The target is the ribosome-associated translation inhibitor RaiA from a Candidatus Woesearchaeota archaeon.

Target sequence: MAIKYVGVNKLADVQQASVIKISNKYYEKIARCLKKEVDVSLQIKLEDVEGKRERFHIRIQVDQPSRLLRSHAAEWDLNMSLHKAYEAILREIEHKFRTKPLKWRSLIKRQQKDEL

Starting nanobody, numbered sequentially along the chain: QVQLQESGGGLVQAGGSLRLSCAASGHTDTVQGYGWFRQAPGKEREFVGAIRVLLGGTSYADSVKDRFTISRDNAKNTVYLEMNNLKPEDTAVYYCAADLWYHPPTYIEEHYEYWGQGTQVTVSS

This is the structural model for those sequences.
């Protein structure tokens, strides 16, 4: 497991613990889906909107040989932002698994069906 | 890139104390942990202890547990190794190292990408 945290050290200790706990769980899912160990980078930036509330801007990057996976979420709740950003990564991985080596055959079937 | 510079080594009598410093510079905002390692003459380099940047969790080799303390000053980008009740077997070159990734095992030398030049600690009888 290799995770790089940027900007997380500025959070309160309870929040830092939440980031690590949630990230460890998602790392296991990501590595299982990709069937290999990967490097995950998580960046958090706090944005003070009109001096009243802070938004948690989260960017996640997963480094792997065939494709660089990236996501972004911005929410008022840290845990919600974390889950949204990680779930976006998992959706991108699922989309890649739907891309099969036989897509030429799939295009051929569609053309034949339309001719009928 | 991260640069590390150790200081505070020297000669001390058994039972004495020393405090080593490791000043970090460069792209330190990506560092996830710092480790202390040591190498005695004719021996392999061994893990002494480590500190994580997040939550400040520390870990120590059994041989130094309860005698050594690692701390970090985030504002100065400096890691410290306080060594108490020093023994002749603590004589070694002490190295500071930085890990740019959160790796659960802290004692694995190969996880540390950047290393200082080392500082000599000699404990006399």
């Amino acid at each position: 497991m290799a995770i790089k945290y940027v900007g997380v050290n500025k959070l309160a200790d309870v929040q830092q613990a939440s980031v690590i706990k949630i990230s460890n769980k998602y790392y296991e899912k990501i590595a299982r889906c990709l069937k290999k160990e990967v490097d995950v980078s998580l960046q958090i930036k706090l944005e003070d909107v009109e001096g009243k509330r802070e938004r948690f801007h989260i960017r996640i990057q997963v480094d792997q040989p065939s494709r660089l996976l990236r996501s972004h979420a911005a929410e008022w709740d840290l845990n919600m932002s974390l889950h949204k950003a990680y779930e976006a990564i998992l959706r991108e991985i699922e989309h890649k698994f739907r891309t099969k080596p036989l897509k030429w055959r799939s295009l051929i079937k569609r053309q034949q069906k339309d001719e009928l | 890139q991260v640069q590390l510079q150790e200081s505070g080594g020297g000669l001390v009598q058994a039972g004495g104390s020393l405090r080593l410093s490791c000043a970090a510079s460069g792209h330190t905002d990506t560092v996830q942990g710092y480790g202390w390692f040591r190498q005695a003459p004719g021996k392999e380099r061994e893990f002494v202890g480590a500190i994580r940047v997040l939550l400040g969790g520390t870990s120590y080799a059994d041989s130094v547990k309860d005698r050594f303390t690692i701390s970090r000053d985030n504002a100065k980008n400096t890691v410290y190794l306080e060594m108490n009740n020093l023994k002749p077997e603590d004589t070694a070159v002490y190295y500071c190292a930085a890990d740019l990734w959160y790796h659960p095992p802290t004692y694995i030398e190969e996880h540390y990408e950047y290393w200082g030049q080392g500082t000599q600690v000699t404990v006399s009888s």

All structures and outcomes below are computed predictions that have not been verified by measurement.

## Variant 1: W101→Q

W101→Q is predicted to weaken binding greatly. In the parent sequence, this CDR3 tryptophan lies against target A2, I3, K4 and D39, whereas the variant has no reliable bound structure. The smaller, polar glutamine probably cannot replace the broad ring that covers these residues.

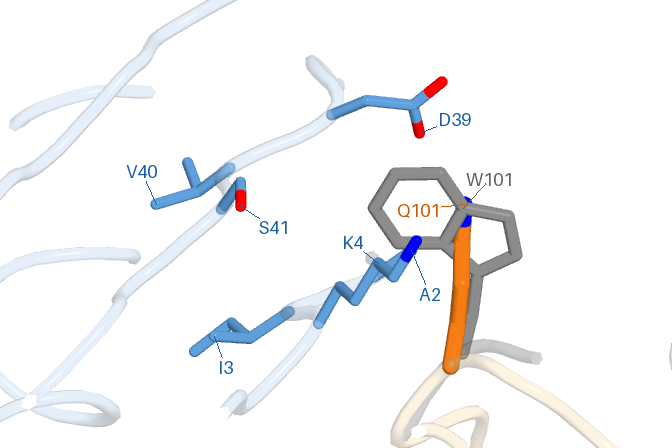
W101→Q near target A2, I3, K4 and D39, with the old side chain in gray, the new one in orange and target residues in blue. In every panel, a dashed line is a polar contact in that particular model; a bond that most other predictions lack is treated as absent in the text.

## Variant 2: P104→G

Predicted binding is improved by P104→G in CDR3. Proline rests against target M1, which glycine only grazes, but binder Y102 gains contact with target I20. Removing the proline ring may free the loop to seat Y102 more favorably. This variant becomes the parent sequence.

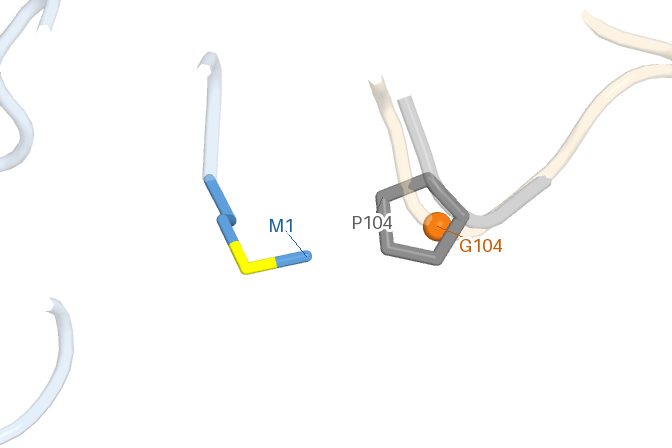
P104→G beside target M1.

## Variant 3: L100→A

With L100→A, predicted binding is essentially unchanged. Both leucine and alanine make only marginal contact with target K4, suggesting that this CDR3 side chain contributes little directly. The parent sequence keeps L100.

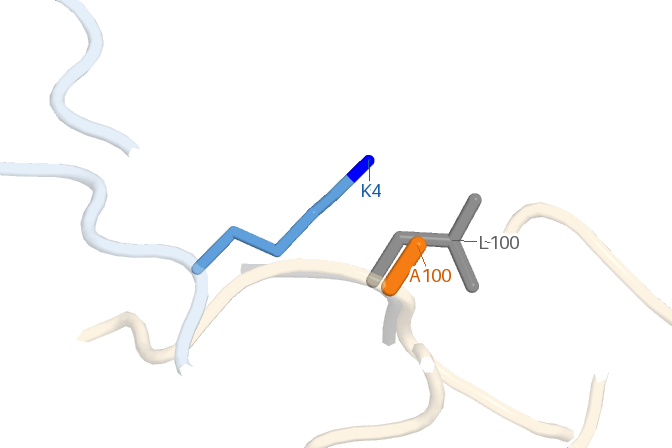
L100→A near target K4.

## Variant 4: Q32→L/L100→A

Q32→L/L100→A sharply reduces predicted binding and leaves the complex poorly defined. Binder Q32, in CDR1, contacts target K4 and Y5 and hydrogen-bonds to the Y5 backbone, a bond that a leucine side chain cannot make. Since L100→A alone is neutral, the loss appears to involve L32, either by itself or together with A100 in this background.

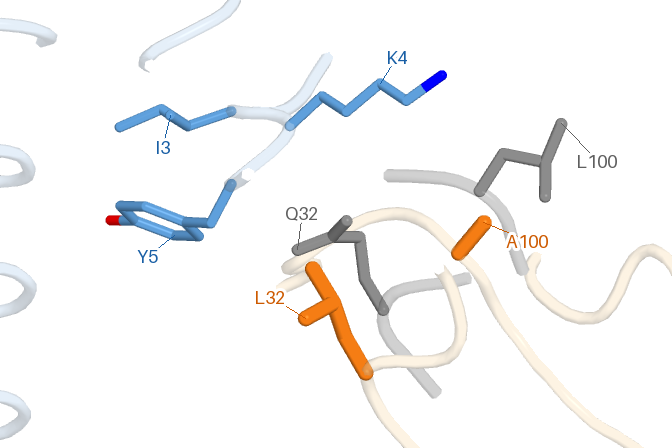
Q32→L/L100→A near target I3, K4 and Y5.

## Variant 5: L54→Y

A large drop in predicted binding follows L54→Y. The CDR2 leucine fits among target Y5, V8, N9 and I20, where a strand meets the helical surface. The variant has no dependable placement, plausibly because the longer, rigid tyrosine crowds this largely nonpolar site.

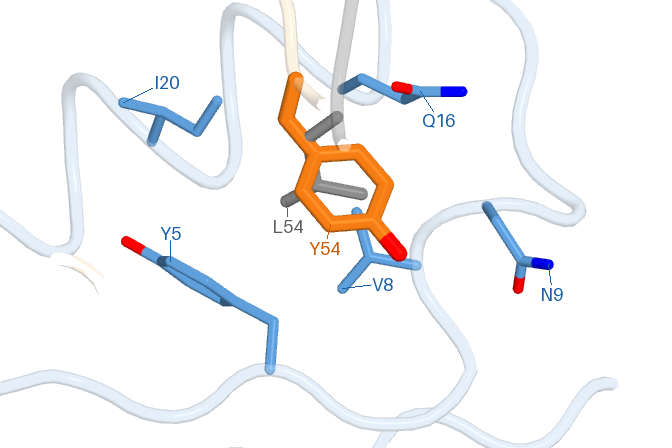
L54→Y among target Y5, V8, N9, Q16 and I20.

## Variant 6: T30→S/G104→R

T30→S/G104→R leaves predicted binding about the same. The binder shifts on the target, and S30 in CDR1 loses the contact that threonine makes with target K4. Binder R104 forms a backbone-to-backbone hydrogen bond with target M1, contacts M1 and D114, and makes a salt bridge with target E28. Gains and losses may cancel, and neither substitution is retained.

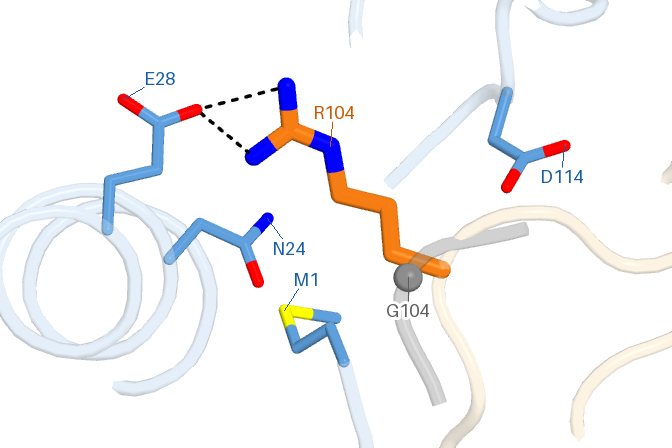
G104→R near target M1, N24, E28 and D114, with the old binder laid onto the new pose.

## Variant 7: T30→I/Y102→F

T30→I/Y102→F is predicted to weaken binding severely, and no credible complex emerges. In the parent sequence, T30 touches target K4, while Y102 in CDR3 contacts target M1, I3, Y5 and I20 and pairs its backbone with that of I3. Both substitutions remove a hydroxyl group, and isoleucine also adds bulk. Either could be responsible.

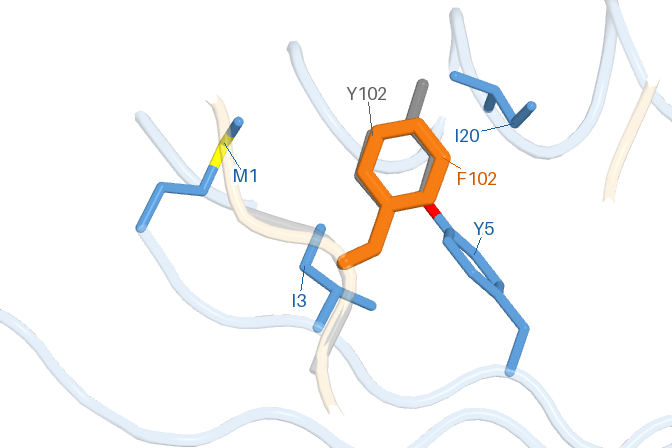
Y102→F near target M1, I3, Y5 and I20.

## Variant 8: D29→E/Y102→T

Predicted binding is greatly reduced with D29→E/Y102→T, whose position on the target is uncertain. Binder D29, in CDR1, only brushes target Y5, and glutamate preserves its charge. Losing the Y102 ring from the hydrophobic patch around target I3 and I20 is the likelier cause, though it is not tested alone.

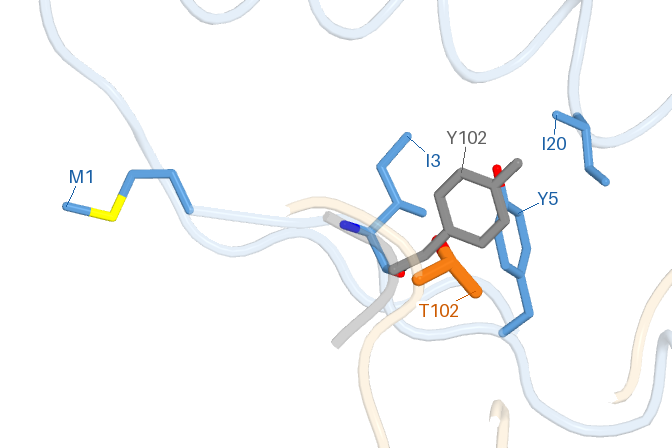
Y102→T near target M1, I3, Y5 and I20.

## Variant 9: L55→E

L55→E is predicted to weaken binding. This CDR2 leucine lies along the target helix at D13, Q16, A17 and I20, and its backbone hydrogen-bonds to Q16. Glutamate keeps only the I20 contact. Its charge probably suits neither the nonpolar surface of target A17 and I20 nor the nearby acidic D13.

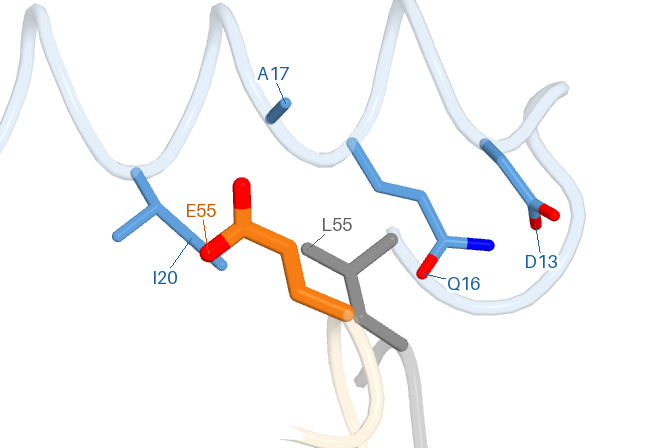
L55→E beside target D13, Q16, A17 and I20.

## Variant 10: Q32→E/H103→L

Combining Q32→E/H103→L lowers predicted binding substantially, with no well-defined complex. Glutamate lacks the amide hydrogen donor that Q32 may use to bond to the target Y5 backbone. Leucine replaces a CDR3 histidine that rests on target A2. The two effects cannot be separated.

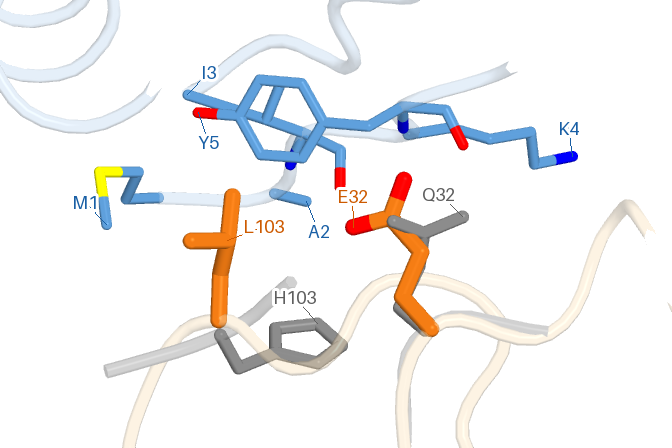
Q32→E/H103→L near target M1 through Y5, with the variant laid onto the earlier design's pose.

## Variant 11: Q32→W

Q32→W causes a large loss of predicted binding. Glutamine fits against target K4 and Y5, but the tryptophan variant cannot be placed with confidence. The indole ring may simply be too large for the space beside this strand.

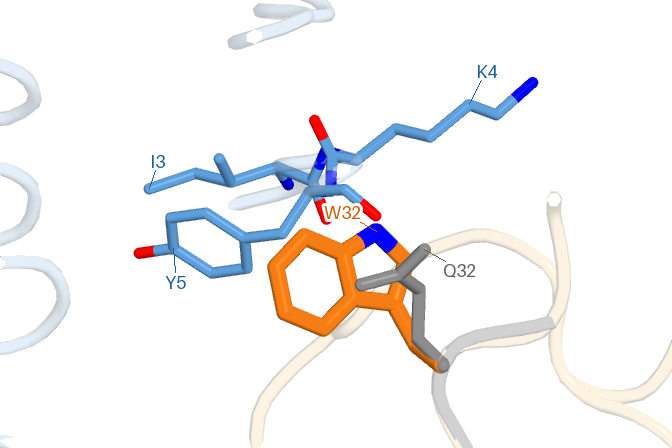
Q32→W near target I3, K4 and Y5, with the variant laid onto the earlier design's pose.

## Variant 12: L100→P/Y102→S

For L100→P/Y102→S, predicted binding is much weaker and the bound structure is unresolved. Serine is too short to reproduce the contacts of Y102 with target M1, I3, Y5 and I20. Although L100 hardly meets target K4, proline could distort the backbone just before binder W101, so both substitutions may contribute.

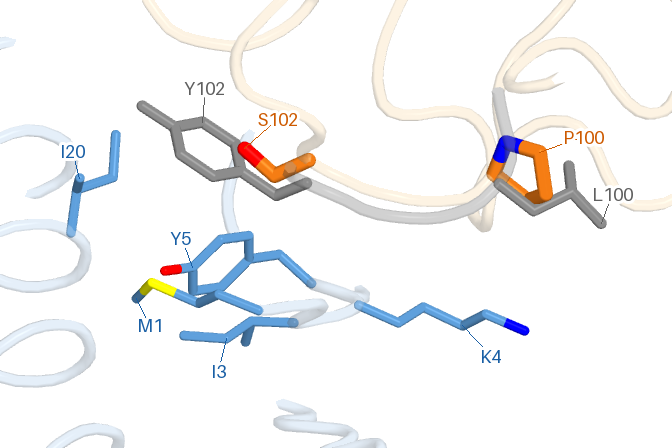
L100→P/Y102→S near target M1, I3, K4, Y5 and I20.

## Variant 13: G104→R/P105→D

G104→R/P105→D is predicted to strengthen binding. Arginine lies against target M1, which glycine scarcely reaches, while neither proline nor aspartate at CDR3 position 105 makes a persistent target contact. Binder Y102 loses its packing against target I3. Better coverage of M1 and a loop freed of another proline may both help, but R104 gives no net gain in variant 6 and cannot be credited alone. Both substitutions enter the parent sequence.

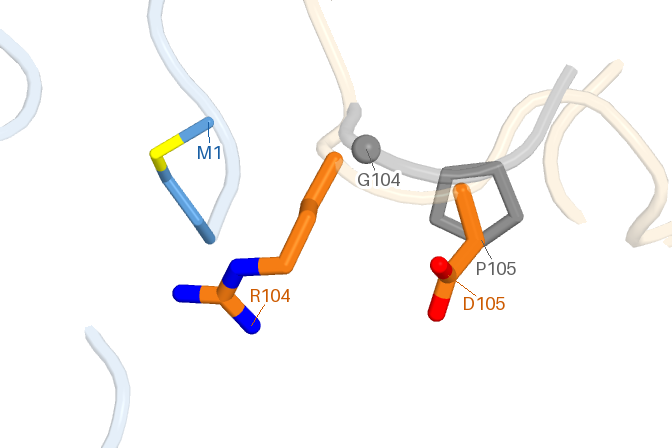
G104→R/P105→D near target M1.

## Variant 14: L55→Y/H103→Y

Predicted binding falls steeply with L55→Y/H103→Y, and no consistent placement is found. In the parent sequence, L55 contacts target D13, Q16 and A17, with a backbone hydrogen bond to Q16, and H103 contacts target A2. A larger ring could crowd either site.

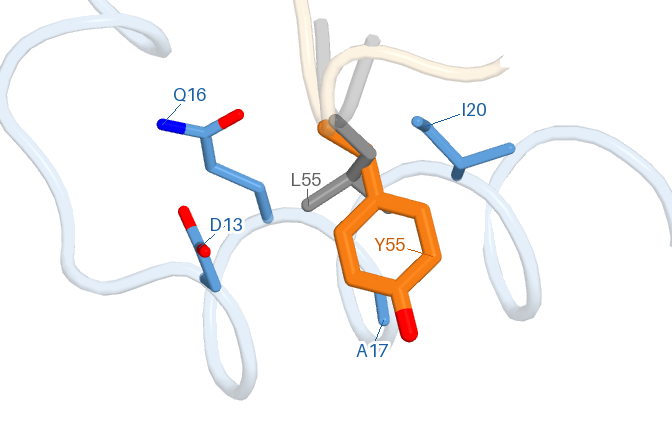
L55→Y beside target D13, Q16, A17 and I20.

## Variant 15: Q32→L/D99→T

Predicted binding is improved with Q32→L/D99→T. Leucine trades the glutamine hydrogen bond to the target Y5 backbone for packing against target K4 and Y5. CDR3 position 99 has no lasting target contact before or after. Binder R104 gains a backbone hydrogen bond with target M1, while binder L55 loses its bond to target Q16 and binder H103 leaves target A2.

The contrast with variant 4 suggests that the effect of L32 depends on CDR3, which here carries T99, L100, R104 and D105. The contacts do not reveal which difference matters. Both substitutions are carried forward.

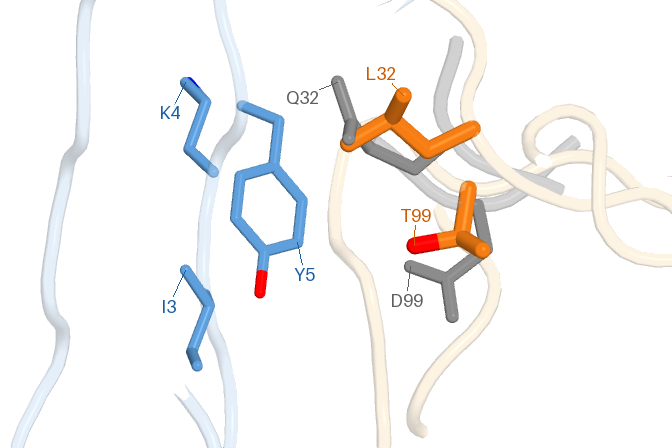
Q32→L/D99→T near target I3, K4 and Y5.

## Variant 16: L55→W/Y102→Q

L55→W/Y102→Q is predicted to weaken binding greatly, leaving no trustworthy complex. Tryptophan may be too bulky where L55 meets target D13, Q16, A17 and I20. Glutamine also removes the Y102 ring from target M1, Y5 and I20, so the loss cannot be assigned to one site.

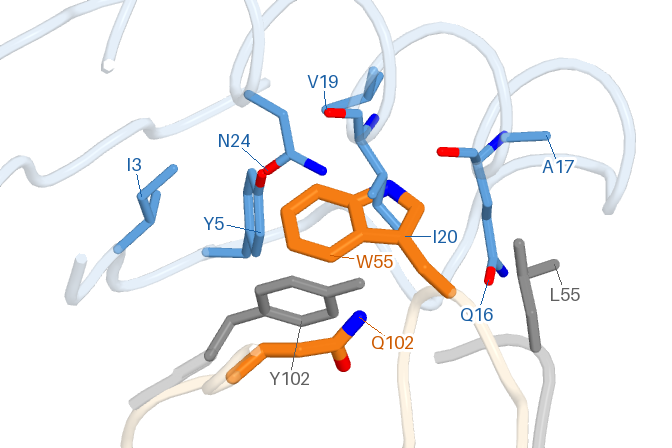
L55→W/Y102→Q near target I3, Y5, Q16, A17, I20 and N24, with the variant laid onto the earlier design's pose.

## Variant 17: L55→M/Y102→V

With L55→M/Y102→V, predicted binding is far weaker and the binder's placement is uncertain. Methionine is a fairly conservative replacement for leucine on the target helix, whereas valine probably cannot span target M1, Y5 and I20 as tyrosine does. Position 102 is the likelier cause, although neither substitution is isolated.

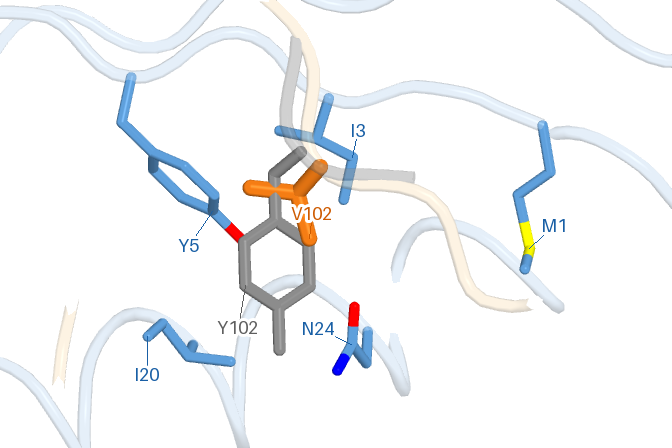
Y102→V near target M1, I3, Y5, I20 and N24.

## Final design and target preferences

Variant 15 is the best design overall, with a confidently modelled interface and much stronger predicted binding than the starting nanobody. It carries Q32→L/D99→T/P104→R/P105→D.

Final sequence: QVQLQESGGGLVQAGGSLRLSCAASGHTDTVLGYGWFRQAPGKEREFVGAIRVLLGGTSYADSVKDRFTISRDNAKNTVYLEMNNLKPEDTAVYYCAATLWYHRDTYIEEHYEYWGQGTQVTVSS

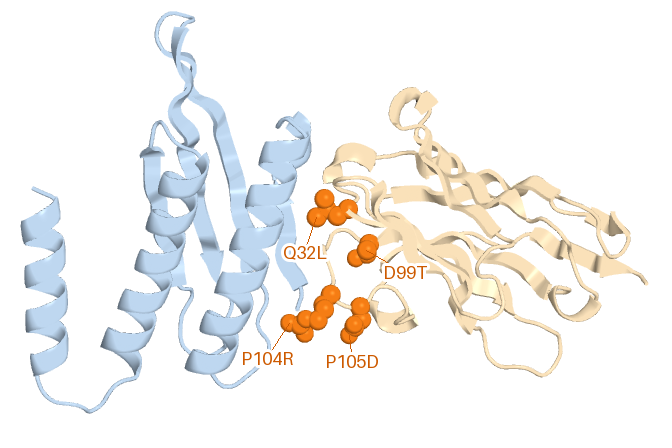
The final complex, with the target in pale blue, the binder in pale orange and side chains that differ from the start as orange spheres.

The predictions favor a binder that covers the target's N-terminal strand and the adjacent helix with closely fitted, mostly hydrophobic side chains. In CDR3, W101 supplies a broad ring over target A2, I3, K4 and D39. Binder Y102 covers target M1, Y5 and I20 and pairs its backbone with I3. Every variant replacing it fares much worse, though each carries a second substitution. In CDR2, leucine is favored at 54, against target Y5, V8, N9 and I20, and at 55, against target D13, Q16, A17 and I20.

Binder position 32 suits a medium-sized, uncharged side chain against target K4 and Y5, either glutamine or, with the final CDR3, leucine. At 104, glycine is favored over proline. Arginine there, adopted together with D105, engages target M1 and forms a salt bridge with target E28 in the final model.

The predictions argue against glutamine at binder position 101, large rings at 32 or 54, and a negative charge at 55. On less direct evidence, they also disfavor aromatic residues at 55 and any replacement of Y102.